# Nanobody mutations at the interface with a Streptomyces DUF6262 family protein

Target, a DUF6262 family protein from Streptomyces: MSTRAGRRGPGGSGSDPARNRHEYTRAKAIQALHEIDAAGMAVTFDAVARAADVSRSWLYTQPDLRAEIERLQAEQQRASADPVPALQQAL

Starting nanobody (VHH), numbered sequentially along the chain: DVQLVESGGGVVQPGGSLRLSCVASGYPVSSLWMGWYRQAPGKEREKVAHIRPDGSTYYADSAKGRFTISRDESKNTVYLQMNSLRPEDTAAYYCRASRPSSLPYYWGQGTLVTVSS

All structures and binding effects reported here came from computational prediction, not from experiment.

## CDR2 and CDR3 contacts

R52T, in CDR2, was expected to enhance affinity over the starting design. Binder Arg52 had formed a salt bridge with target Glu35, whereas Thr52 only grazed Ala38. The nanobody repositioned, bringing its Tyr58 against target Ala38 and its Tyr105 into a hydrogen bond with Glu68 instead of His34. The shorter side chain may have allowed a better overall fit, and this mutant became the parent.

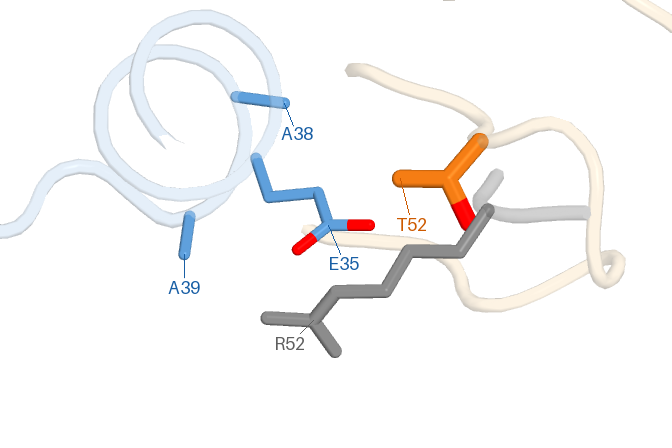
R52T near target Glu35, Ala38 and Ala39, with the old side chain in gray, the new one in orange and target residues in blue. In every panel, a dashed line is a polar contact in that particular model; the discussion ignores those that don't recur across predictions.

The CDR3 pair P100N/S102A was predicted to diminish binding. Asn100 hydrogen-bonded to target Gln31, which proline had only brushed, and Ala102 kept the backbone hydrogen bond to His34. However, binder Ser98 and Arg99 lost their contacts with His34, and Trp33 left Gln31. Either mutation could have unsettled the loop.

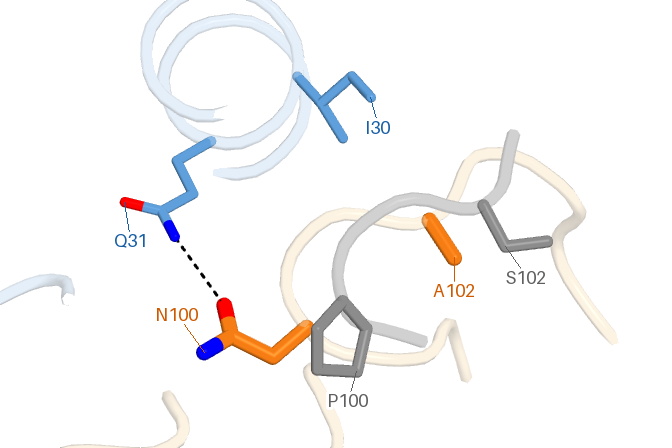
P100N/S102A near target Ile30 and Gln31, with the old binder laid onto the new pose.

Y105W, also in CDR3, was expected to reduce affinity. Tryptophan retained the hydrogen bond to target Glu68 and added contact with His34, but the backbone of binder Arg99 no longer bonded to His34. The larger ring may have crowded the loop.

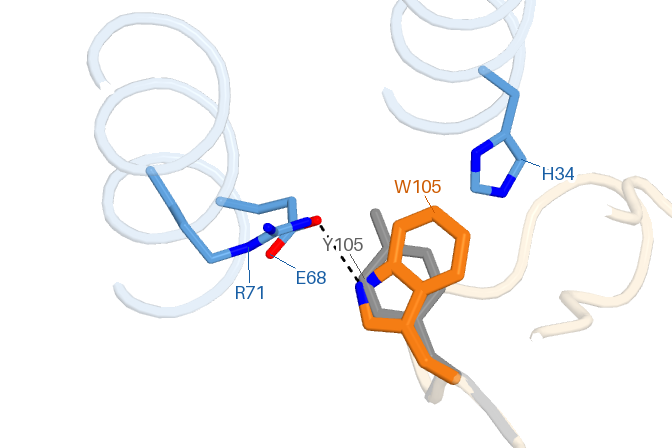
Y105W near target His34, Glu68 and Arg71, with the old binder laid onto the new pose.

For Y58G, in CDR2, binding was predicted to diminish sharply. Tyr58 had covered target Ala38 and Ala39 at the end of a helix, and the mutant could not be placed reliably on the target. Glycine presumably left this small nonpolar patch uncovered and may also have loosened the binder's backbone.

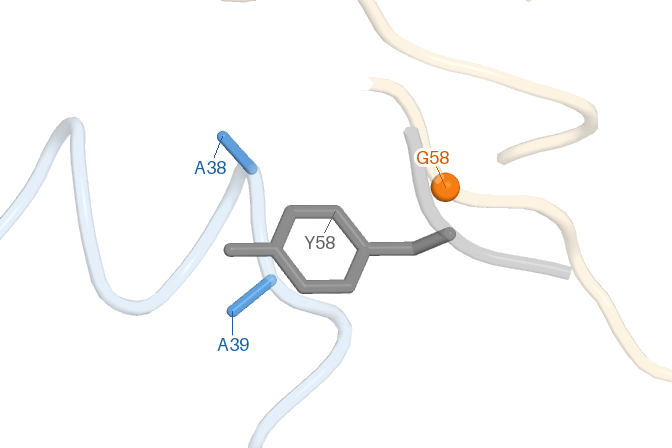
Y58G beside target Ala38 and Ala39.

## Around the His34 helix

W33F/S98N, spanning CDR1 and CDR3, was predicted to boost binding. Phe33 lay against target Gln31, His34 and Glu35 as tryptophan had, while Asn98 added a hydrogen bond to the existing contact with His34. Binder Pro100 also gained a backbone-to-backbone hydrogen bond with Gln31, and Tyr105 settled against Glu68. The fit appeared closer, though neither mutation could be credited alone. Both were carried into the new parent.

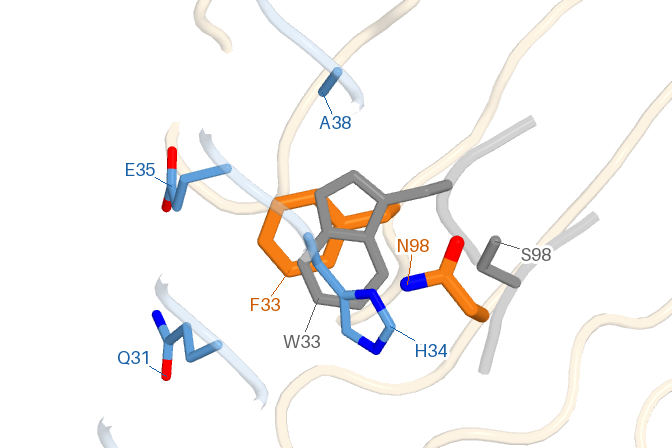
W33F/S98N near target Gln31, His34, Glu35 and Ala38.

F33L/H50Y was expected to reduce affinity greatly. Binder Leu33 still met target His34 and Glu35 but no longer reached Gln31. Tyr50, in CDR2, rested on Ala38 as histidine had, and Tyr105 gained a hydrogen bond to His34. Losing the flat ring at 33 or adding bulk at 50 may have spoiled the fit, but the contacts changed little for so large an effect.

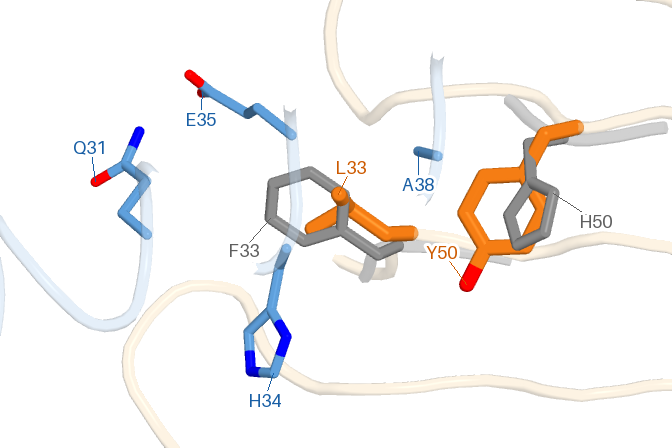
F33L/H50Y near target Gln31, His34, Glu35 and Ala38.

With N98A/P104I, both in CDR3, affinity was expected to be enhanced. Ala98 gave up the hydrogen bond to target His34 while staying against its ring, so that bond was evidently dispensable. Neither proline nor isoleucine at 104 made a lasting target contact, and any contribution there probably came through loop shape. The pair was retained in the next parent.

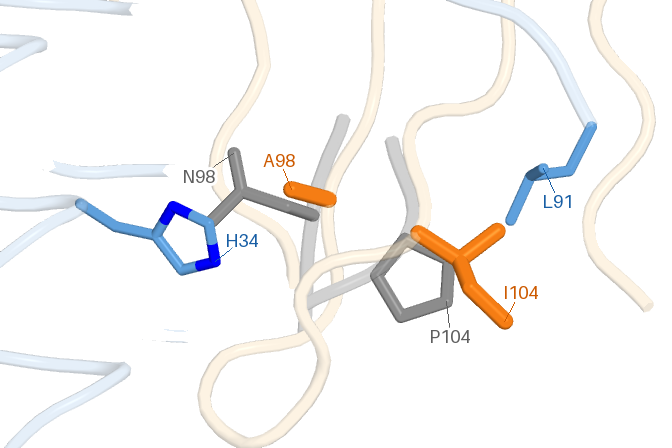
N98A/P104I with target His34 and Leu91.

H50W/S101Y was predicted to diminish binding. Binder Trp50 kept the contact with target Ala38. Tyr101, in CDR3, preserved serine's contact with Ala27 and extended to Gln31, forming a hydrogen bond, while binder Pro100 lost its packing against Gln31. One or both larger rings may have been hard to accommodate.

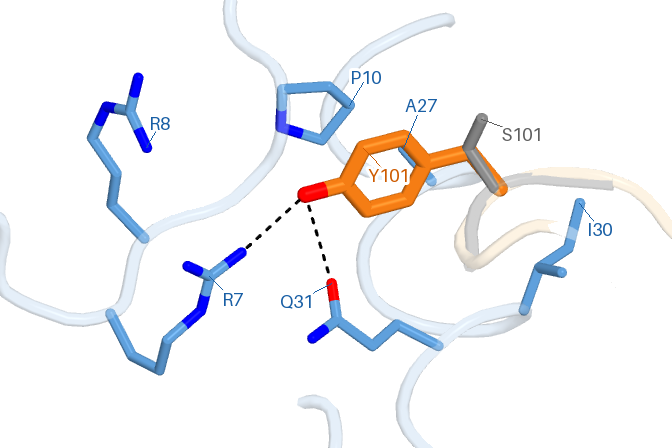
S101Y near target Ala27, Ile30 and Gln31, with the old binder laid onto the new pose.

Y58P left predicted affinity essentially unchanged, and the parent was kept. Proline covered target Ala38 and Ala39 just as tyrosine had. Together with the glycine result, this suggested that the patch needed nonpolar cover, but not specifically an aromatic ring or a hydroxyl.

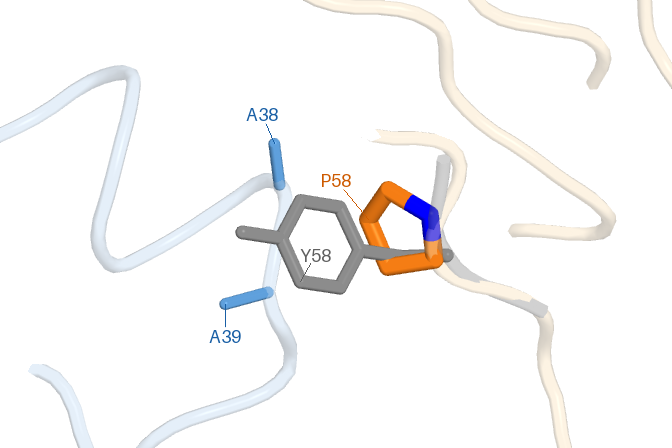
Y58P beside target Ala38 and Ala39.

Little change in binding was predicted for T52V/A98V, which was not adopted. Val52 grazed target Ala38 like the similarly shaped threonine, and Val98 took alanine's place against His34. Binder Lys47 lost its packing against Asp37, and Arg99 its backbone bond to His34, at no evident net cost.

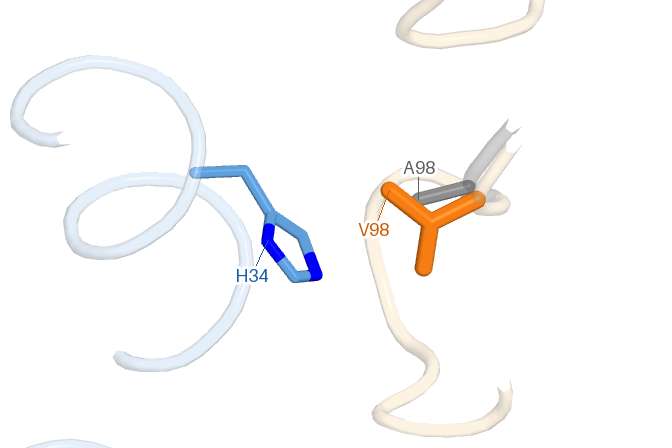
A98V beside target His34.

## The CDR1 edge and the CDR3 face

P28A, in CDR1, was expected to have no appreciable effect on affinity. Neither residue stayed in contact with the target, consistent with a position outside the interface. The parent retained proline.

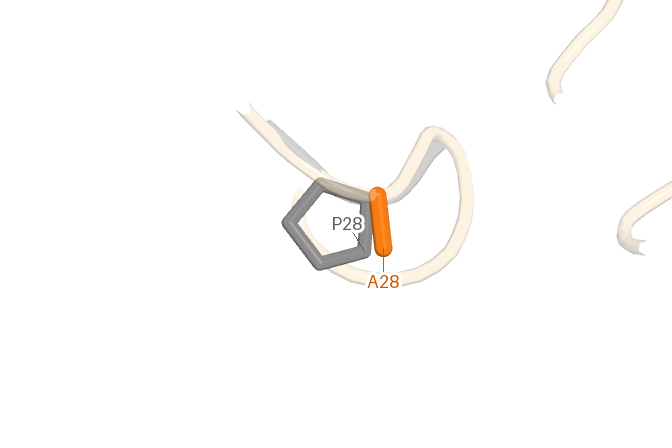
P28A, with no target residue close enough to be drawn.

A98E/Y105F was predicted to diminish binding severely. Glu98 hydrogen-bonded to target His34 but placed a negative charge close to Asp37. Phe105, lacking the hydroxyl, lost the hydrogen bond to Glu68 and all steady contact with the target. The nanobody moved, and the salt bridge from its framework Glu44 to target Arg78 broke. Charge repulsion was a plausible cause, although the mutations were not separated.

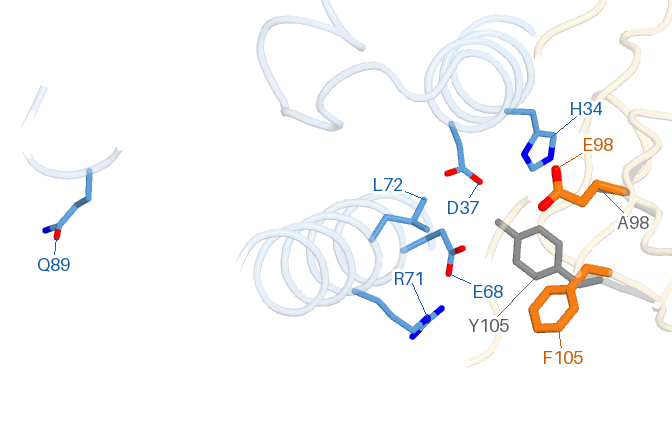
A98E/Y105F near target His34, Asp37, Glu68, Arg71 and Leu72.

Y58F/L103F was expected to reduce affinity. Phe58 still covered target Ala38 and Ala39. In CDR3, Leu103 had sat between two target helices, against Ile30, Asp64, Leu65 and Glu68, and Phe103 additionally reached target Leu33. Binder Ala98 and Ser101, however, came away from His34 and Ala27, suggesting that the bulkier residue lifted the loop.

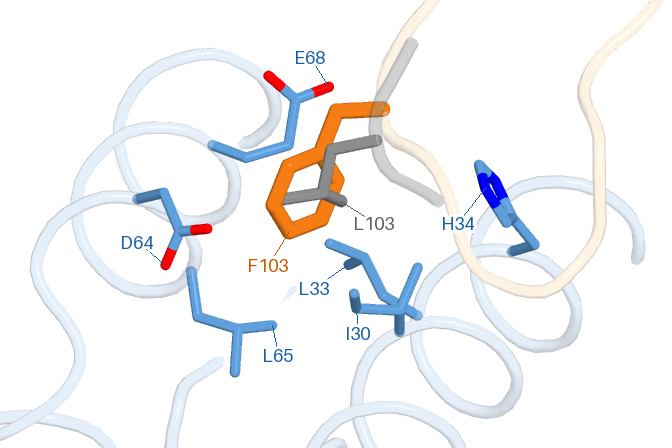
L103F among target Ile30, Leu33, His34, Asp64, Leu65 and Glu68.

Binding of S101W was predicted to match the parent's, and it was not carried forward. Tryptophan kept the contact with target Ala27 and added a hydrogen bond to Gln31, with minor changes at framework Glu44 and Lys47. This position therefore had room for a large ring, which pointed tentatively to Trp50 as the liability in H50W/S101Y.

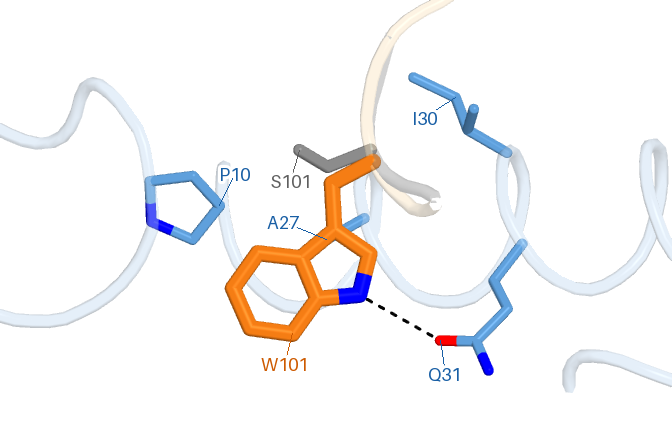
S101W near target Pro10, Ala27, Ile30 and Gln31.

A98S/Y105L was expected neither to enhance nor to reduce affinity appreciably, so the parent stood. Ser98 remained against target His34. Leu105 only skimmed Glu68 and Arg71, giving up tyrosine's hydrogen bond and packing. Those interactions thus seemed nonessential, strengthening the suspicion that Glu98 had driven the loss in A98E/Y105F.

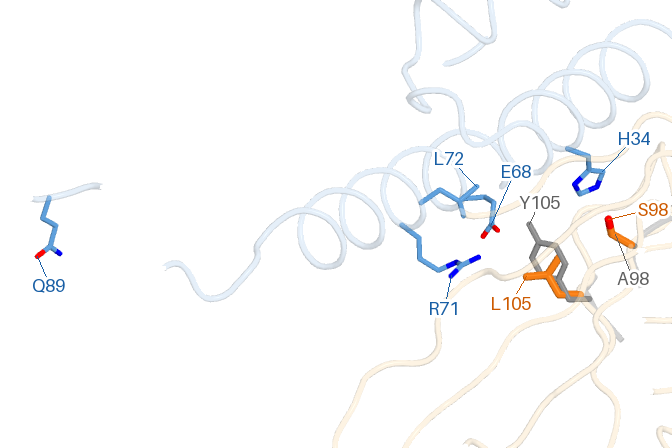
A98S/Y105L near target His34, Glu68, Arg71 and Leu72.

R99F likewise made little difference to predicted binding and was set aside. This CDR3 position bonded to target His34 through its backbone, which phenylalanine could do equally well. The nanobody shifted and lost contacts, including the salt bridge from its Arg96 to target Asp37. The contacts did not explain why this carried no clear penalty.

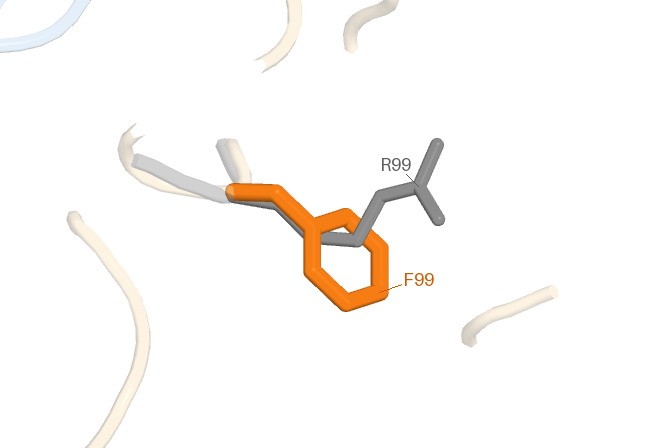
R99F, with no target residue close enough to be drawn.

For P100H, affinity was expected to stay about level, and the parent was unchanged. Histidine preserved both the backbone hydrogen bond and the packing against target Gln31, although binder Lys47 eased away from Asp37. The proline ring was apparently not required for these contacts.

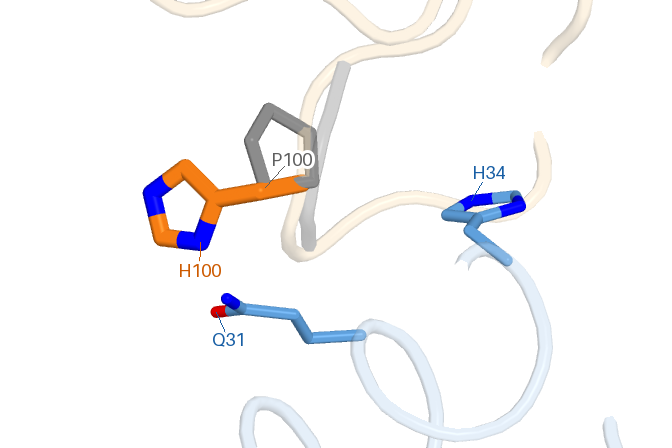
P100H near target Gln31 and His34.

## The groove between Ile30 and Leu65

L103H was predicted to diminish binding drastically. Histidine withdrew from the groove that leucine had filled and only brushed target His34 and Glu68. The nanobody was displaced, separating its Phe33 from Gln31 and its Glu44 from Arg78, and new contacts with target Asp37 and Leu87 did not compensate. A polar ring was probably a poor match for the hydrophobic Ile30 and Leu65.

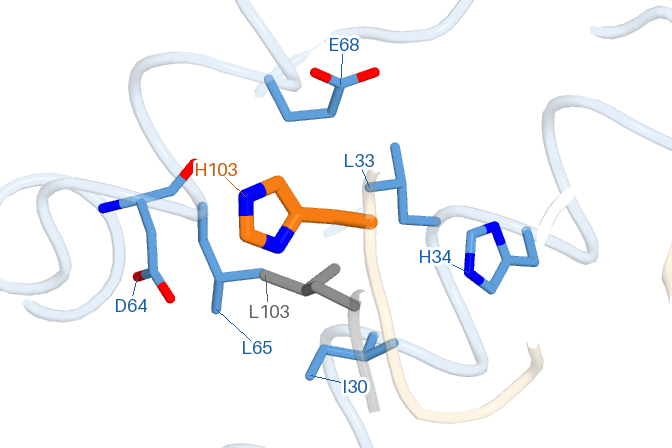
L103H among target Ile30, Leu33, His34, Asp64, Leu65 and Glu68.

L103V/Y105R was expected to reduce affinity. Val103 touched the same target residues as leucine, and Arg105 formed salt bridges with Asp37 and Glu68 while lying against Leu72. Nevertheless, the binder moved, and its Pro100 and Ser101 lost their packing against Gln31 and Ala27. Valine may have underfilled the groove, or arginine may have pulled the loop aside. Neither was retained.

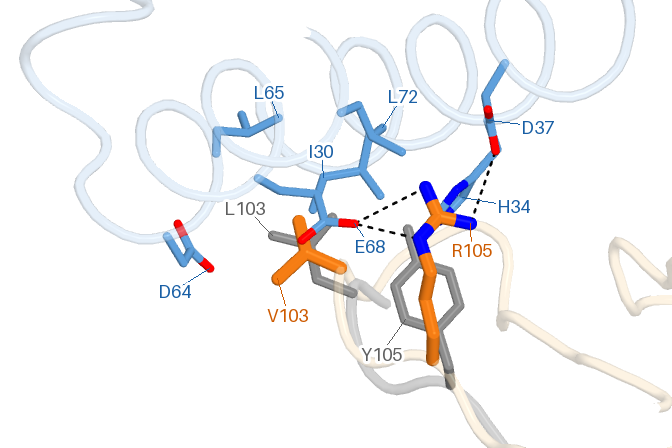
L103V/Y105R near target Ile30, His34, Asp37, Asp64, Leu65, Glu68 and Leu72.

## The assembled interface

The best design was the parent obtained with N98A/P104I. It carried W33F/R52T/S98A/P104I relative to the starting nanobody and was expected to enhance affinity greatly, with a confidently modelled interface.

Final sequence: DVQLVESGGGVVQPGGSLRLSCVASGYPVSSLFMGWYRQAPGKEREKVAHITPDGSTYYADSAKGRFTISRDESKNTVYLQMNSLRPEDTAAYYCRAARPSSLIYYWGQGTLVTVSS

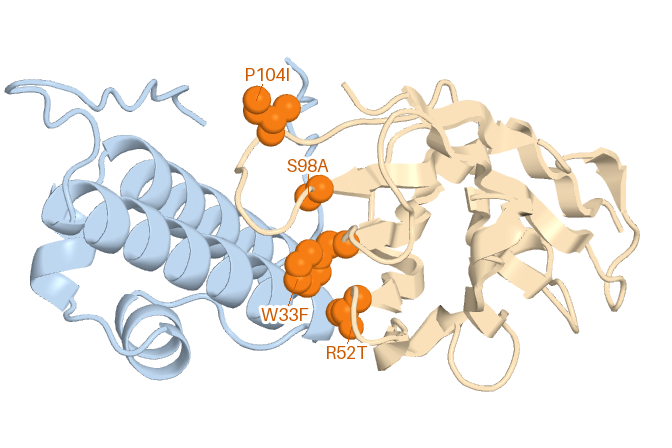
The whole final complex, with the target in pale blue, the binder in pale orange and side chains that differ from the start as orange spheres.

The predictions favored a close fit along the target helix from Ala27 to Ala39, with CDR3 reaching across to Leu65 and Glu68. Single mutations identified binder positions 103 and 58 as the most sensitive. The groove at target Ile30 and Leu65 suited a medium-sized aliphatic side chain, with leucine the best tried. Target Ala38 and Ala39 needed nonpolar cover from position 58, supplied by tyrosine or proline.

Around target His34, the favored arrangement combined an aromatic residue at binder 33, a small uncharged residue at 98, and backbone hydrogen bonds from CDR3 to His34 and Gln31. Threonine was preferred to arginine at 52. Tyr105 met target Glu68, though leucine was tolerated alongside Ser98. Salt bridges from binder Lys47 and Arg96 to Asp37, and from Glu44 to Arg78, completed the modelled interface, but these residues were never mutated.

The predictions disfavored glycine at 58, histidine at 103 and tryptophan at 105. Paired mutations also cautioned, less directly, against a negative charge near target Asp37 and larger rings at binder 50 or 103. Additional hydrogen bonds or salt bridges did not reliably boost predicted binding, particularly when neighboring contacts were lost.